# Side-chain replacements in a nanobody against a fungal glutaredoxin-like protein

The target was a glutaredoxin-like protein, or possibly one domain of it, from a fungus of uncertain classification. The nanobody's site spanned the target's N-terminal tail, several strands, and neighboring loops and helix.

Target sequence: MAFRSARHVVTLFTKAGQCSLCDEAKHALLRLRKQVDFELKEVDILERENAEFRRLYQYDIPVIHVNGKPAQKHRVVEEKLYRLLTQS

Starting nanobody: QVQLQESGGGLVQAGGSLRLTCALSERRPIYTQLGWFRQPPGKEREFVASLIVIVGYTHYTDSVKGRFTISRDNAENTLYLQMNSLKTEDTAVYYCAAQVLLLDRDGETAEYWGQGTQVTVSS

The two are predicted to dock like this:
Amino acid sequence: MAFRSARHVVTLFTKAGQCSLCDEAKHALLRLRKQVDFELKEVDILERENAEFRRLYQYDIPVIHVNGKPAQKHRVVEEKLYRLLTQS
Amino acid sequence: QVQLQESGGGLVQAGGSLRLTCALSERRPIYTQLGWFRQPPGKEREFVASLIVIVGYTHYTDSVKGRFTISRDNAENTLYLQMNSLKTEDTAVYYCAAQVLLLDRDGETAEYWGQGTQVTVSS
Repeated sequence: MAFRSARHVVTLFTKAGQCSLCDEAKHALLRLRKQVDFELKEVDILERENAEFRRLYQYDIPVIHVNGKPAQKHRVVEEKLYRLLTQS
Repeated sequence: QVQLQESGGGLVQAGGSLRLTCALSERRPIYTQLGWFRQPPGKEREFVASLIVIVGYTHYTDSVKGRFTISRDNAENTLYLQMNSLKTEDTAVYYCAAQVLLLDRDGETAEYWGQGTQVTVSS
């Protein structure tokens, strides 16, 4: 039995400041959202409350979770994410 | 291993309220989702509500929207389900569940379940 969501939530882990890969990932997610509905949430790993994710992801950002589960690292691969977001 | 323990179930009249509590035994795991499920008499276990921990986003099954509220107290390592305006069809064994990130298994998670607490709503 698995957790369910009526609408997918995609979490983008980023860091504040210059991060061209994070910018590219956000643009890719915004482009993908034109094709499939989901909620986009950003988490800044430099914020104090996110210290565990800074330790975990600081060398891997951008990192993408779907419905809380890890999905992709370093960049968005739109085709794979599209399939994940549209499979039932 | 993460152990989950539900409490707060019981007998309540329709229209009443209950608050379920789920104690999480471990603080160190990275919880990705927390949630509540229920098993009505003679039926399969079904989703009730969930919380995506890092962003606080909540989801509810349609039949409980506006009546039930999932919340977390991080300081107490505790998950709650506030159930208002209870109906007889809410009668079930309620389970809490946690999804945990496996740090040594890239991209993988594990799910842990409580033992359940009975909620009975009488007319």

All structures and outcomes here were computed, and none was checked by experiment. Residues are numbered sequentially along each chain, without an antibody scheme. Each trial modified the current lead, the best design up to that point.

1. G35N and L101Y replaced CDR1's Gly35, which grazed target Phe3, and CDR3's Leu101, which rested on target Pro70. The calculation strongly disfavored the pair and gave no reliable binding pose. Either larger side chain may have lacked room.

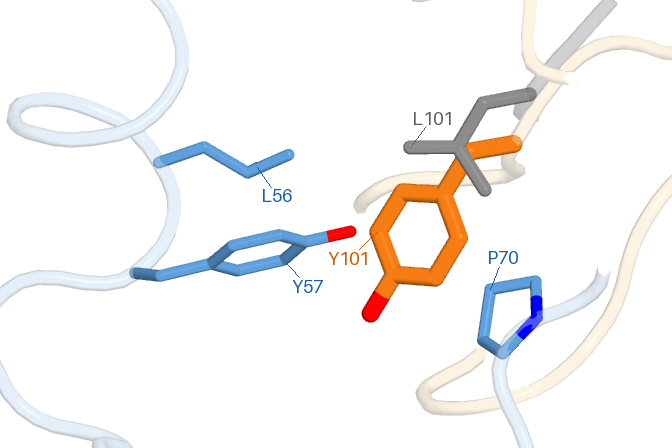
L101Y beside target Leu56, Tyr57 and Pro70, with the old side chain gray, the new one orange and target residues blue. Dashes in these pictures mark polar contacts in a single prediction; the text counts only contacts that most of the models share.

2. I30F and H59Y put larger aromatics where Ile30 met target Phe53 and CDR2's His59 met target Ser5. The variant was far less likely to bind, by the model. Its placement was uncertain, leaving no contacts to explain why.

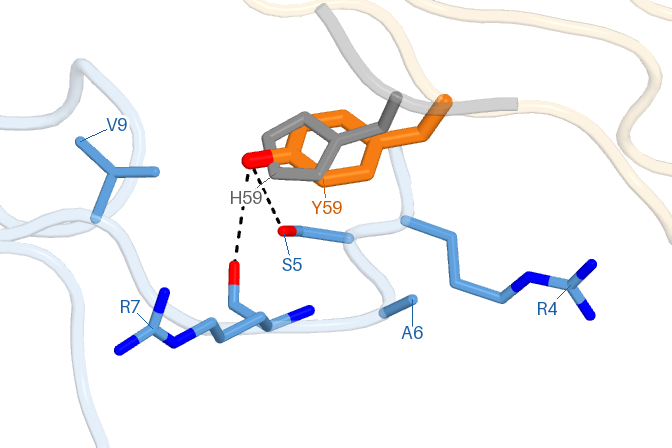
H59Y near target Arg4, Ser5 and Ala6.

3. I30P and A97I altered Ile30, against target Phe53, and Ala97, against target Phe3. The result was a large predicted loss, with no dependable pose. Proline might have distorted CDR1, or isoleucine might have crowded Phe3.

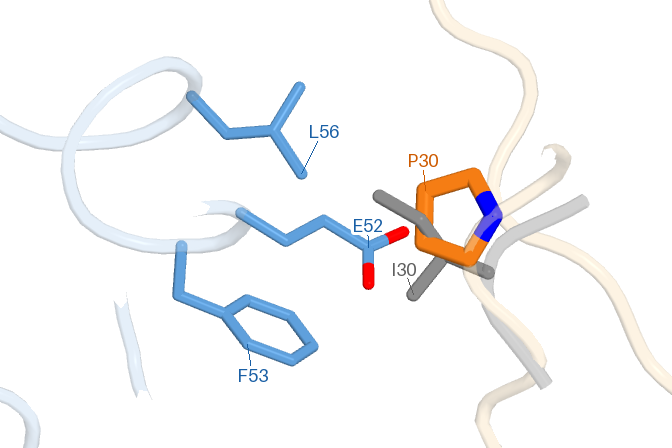
I30P beside target Glu52, Phe53 and Leu56.

4. H59Y returned with L103F in CDR3, replacing residues that touched target Ser5 and Leu56, respectively. This design was predicted to bind more weakly. The tyrosine spread across target Arg4, Ser5 and Ala6, and the phenylalanine stayed on Leu56, so the contacts did not explain the decline.

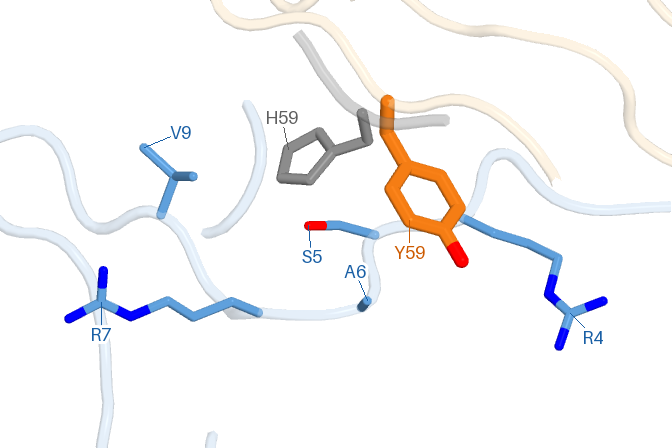
H59Y alongside target Arg4, Ser5, Ala6 and Arg7.

5. Y31I changed a CDR1 residue with no consistent target contact, while T109V changed CDR3's Thr109, which lay against target Lys69. The pair was predicted to be beneficial and became the current lead. Ile31 also stayed off the target, and Val109 kept the Lys69 contact, though nanobody Gln99 lost its own. Trading a hydroxyl for a methyl may have suited the lysine's hydrocarbon stem.

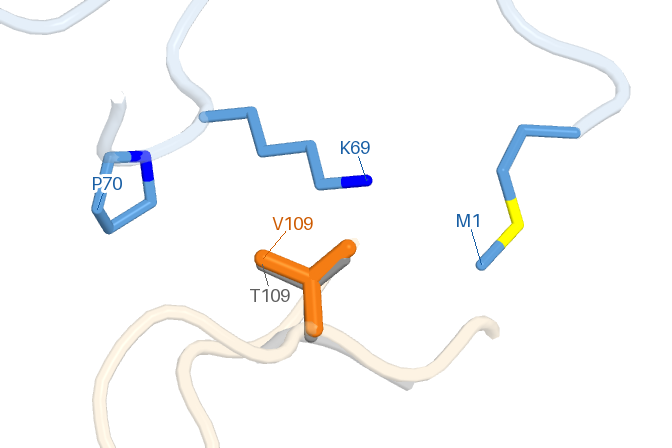
T109V near target Met1, Lys69 and Pro70.

6. I54P and E111V replaced CDR2's Ile54, nestled among target Phe13, Val43 and Phe53, and CDR3's Glu111, against target Phe3. The calculation favored the pair, and both were carried forward. Each new residue kept the same partners, although nanobody His59 lost a hydrogen bond to target Ser5. Proline may have stiffened the loop, and valine may have suited an aromatic neighbor better than a charged group did.

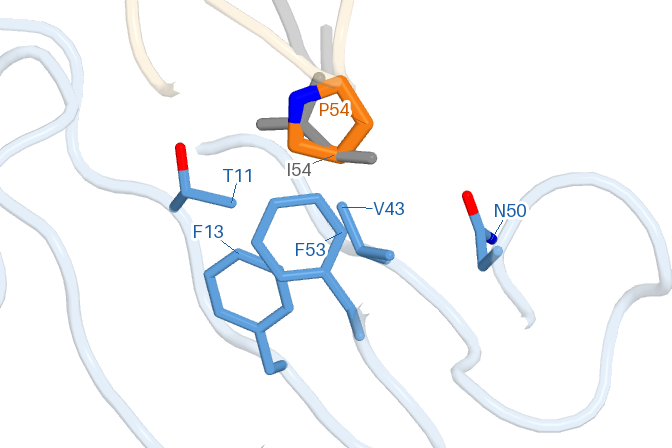
I54P among target Phe13, Val43 and Phe53.

7. I52A and Y57F trimmed two CDR2 residues: Ile52, touching target Asn67, and Tyr57, touching target Val9 and Glu39. The change was predicted to be strongly deleterious, and no trustworthy pose emerged. Alanine could have left a gap, or the missing hydroxyl could have mattered.

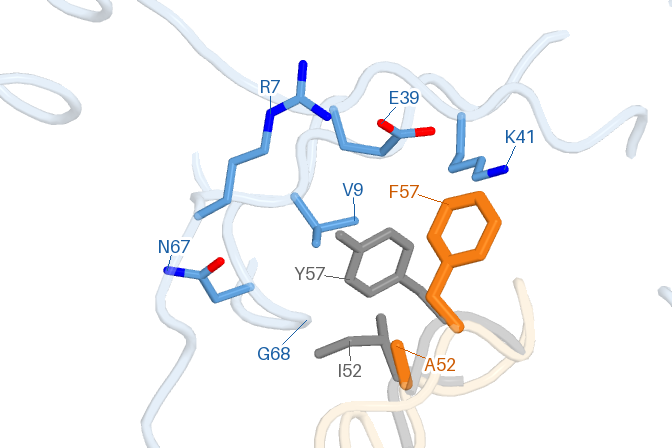
Y57F and I52A overlaid on the earlier pose, near target Val9, Glu39 and Asn67.

8. Q33Y replaced a CDR1 glutamine that lay against target Phe3 and hydrogen-bonded to the backbone of target Asn67, while L101W enlarged the residue on target Pro70. By the model, binding became much less likely, with no well-defined complex. The bulky rings may have fitted poorly, and tyrosine probably could not reproduce that bond.

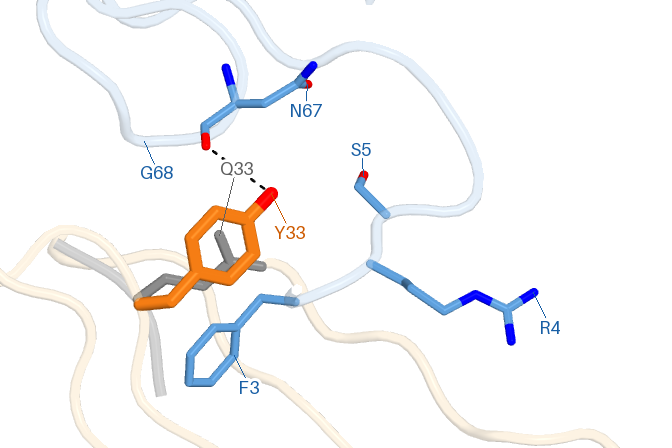
Q33Y near target Phe3, Asn67 and Gly68.

9. Q99I and D106K changed CDR3's Gln99, against target Phe3, and Asp106, which formed a salt bridge with target Lys73. A large predicted loss followed. Ile99 still met Phe3, but Lys106 found no stable partner, and nanobody Val109 left target Lys69. Turning an attractive charge pair into a repulsive one was a plausible cause, though it was not tested alone.

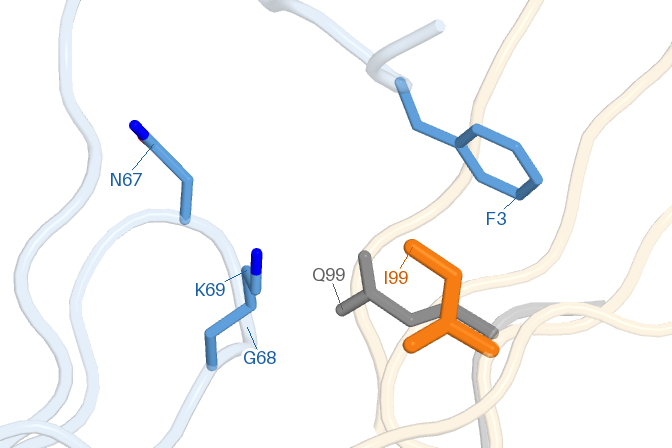
Q99I beside target Phe3, Gly68 and Lys69.

10. G35D and Y57V replaced Gly35, at the edge of target Phe3, and Tyr57, across target Val9 and Glu39. The variant was heavily disfavored by the calculation and could not be placed reliably. As in trial 1, position 35 may have had little space for a side chain, although losing the tyrosine ring could have contributed.

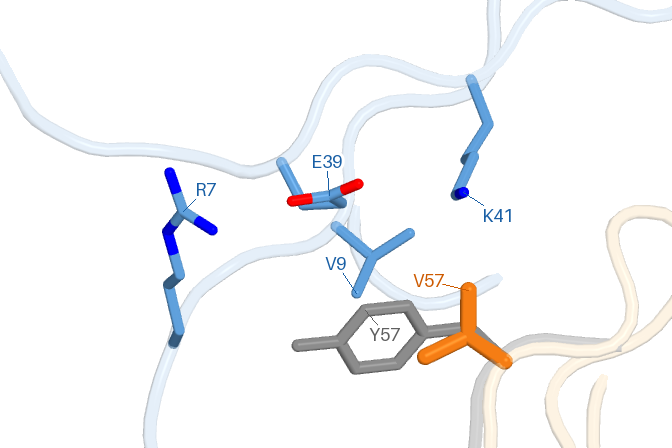
Y57V overlaid on the earlier pose, near target Val9, Glu39 and Lys41.

11. Y57Q changed the same tyrosine over target Val9 and Glu39, and V109T restored threonine beside target Lys69. The pair was predicted to be neutral and was not kept. Gln57 retained only Val9, Thr109 just brushed target Lys69 and Pro70, and nanobody Val55 picked up target Thr11, perhaps in compensation. Neither replaced residue appeared indispensable.

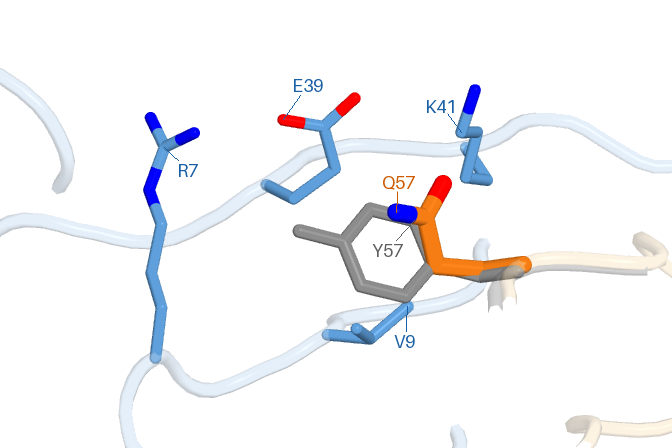
Y57Q near target Val9, Glu39 and Lys41.

12. T32Y replaced CDR1's Thr32, which sat against target Gly68 and hydrogen-bonded to its backbone, while L103V shortened a residue skimming target Leu56. The design was predicted to bind much more weakly. Tyr32 reached target Phe53, His65 and Pro70 instead, and Val103 had no regular partner. Despite new contacts with the target's tail, nanobody Ala97 left Phe3 and Asp106 lost its salt bridge, suggesting that the ring had shifted the binder.

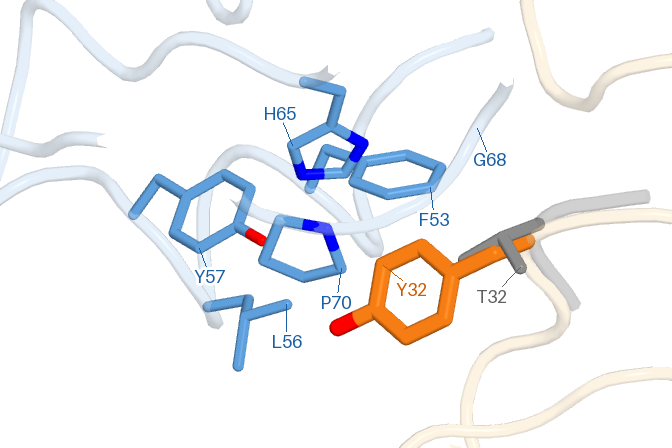
T32Y among target Phe53, His65, Gly68 and Pro70.

13. R28S removed a CDR1 arginine in faint contact with target Glu52, and Q99R introduced one where Gln99 met target Phe3. Together they were predicted to be highly deleterious, leaving the pose unresolved. A long, charged side chain may have been hard to accommodate beside Phe3.

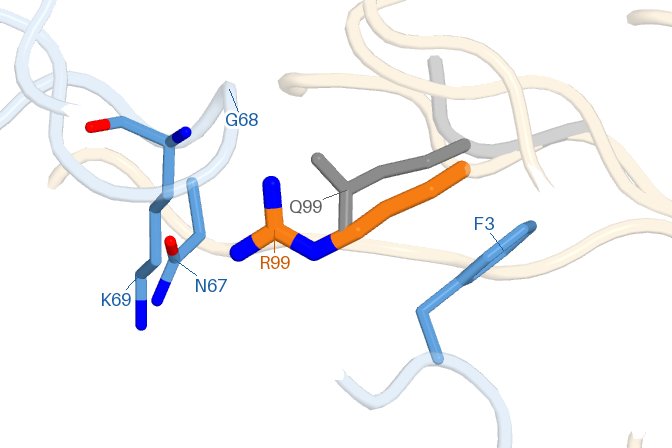
Q99R overlaid on the earlier pose, near target Phe3, Gly68 and Lys69.

14. R28K and V109K substituted lysines for Arg28, just within reach of target Glu52, and Val109, on target Lys69. The model made this variant far less likely to bind and offered no convincing pose. Repulsion between Lys109 and target Lys69 was one possibility, though this trial and the previous one both removed Arg28.

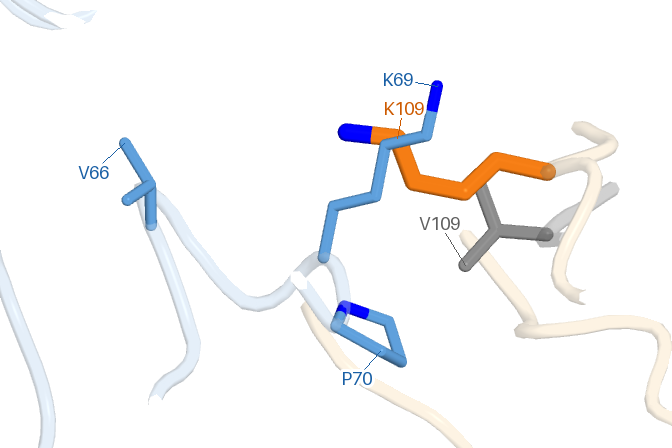
V109K overlaid on the earlier pose, near target Val66, Lys69 and Pro70.

15. I52L and G56K changed CDR2's Ile52, against target Asn67, and Gly56, which had no persistent contact. The variant was predicted to bind more tightly and became the current lead. Leu52 touched both Asn67 and target Val9, while Lys56 stayed free. Nanobody Val55 and Tyr57 gained target Thr11 and Lys41, respectively, and Gln99 hydrogen-bonded to the backbone of target Gly68. Leucine's shape may have improved the fit, or replacing glycine may have steadied the loop.

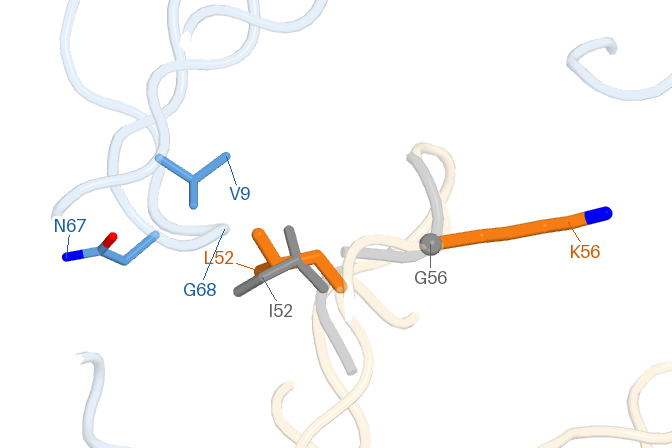
I52L and G56K with target Val9, Asn67 and Gly68.

16. T32I replaced the threonine bonded to target Gly68, and K56R exchanged the lysine that had no steady partner. The outcome was a predicted loss. Ile32 touched target Phe53, Gly68 and Lys69 but lacked the bonding hydroxyl. Nanobody Gln33 and Gln99 also lost their bonds to the target backbone, and Tyr57 left target Lys41. Together with trial 12, this suggested that Thr32 supported a small polar network.

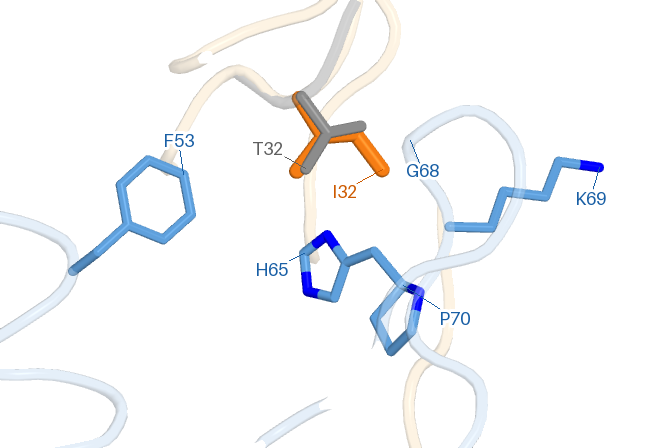
T32I near target Phe53, Gly68 and Lys69.

The best design came from trial 15 and carried Y31I, I52L, I54P, G56K, T109V and E111V. It showed a large predicted gain over the start, with a confidently modelled interface.

Final nanobody: QVQLQESGGGLVQAGGSLRLTCALSERRPIITQLGWFRQPPGKEREFVASLLVPVKYTHYTDSVKGRFTISRDNAENTLYLQMNSLKTEDTAVYYCAAQVLLLDRDGEVAVYWGQGTQVTVSS

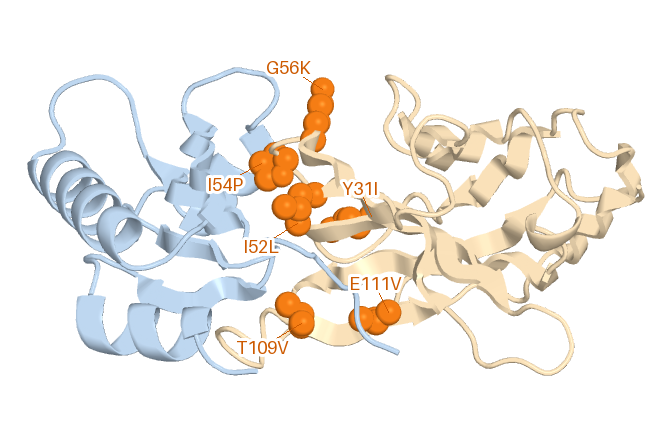
The final complex, with the target pale blue, the nanobody pale orange and the changed side chains as orange spheres.

For this target, the predictions favored compact nonpolar side chains around a few polar anchors. Target Phe3 was surrounded by nanobody residues including Phe37, Ala97 and Val111. Pro54 covered the patch of target Phe13, Val43 and Phe53, while Leu52, Leu101 and Val109 met target Val9, Pro70 and Lys69, respectively. The favored polar anchors were Thr32, Gln33 and Gln99, bonding to the backbone of target Asn67 and Gly68, and an acidic Asp106 facing target Lys73.

The predictions disfavored designs with added bulk at nanobody positions 32, 33, 35, 97 or 101, or positive charge at 99, 106 or 109. Because replacements came in pairs, each of these single-position lessons remains an inference.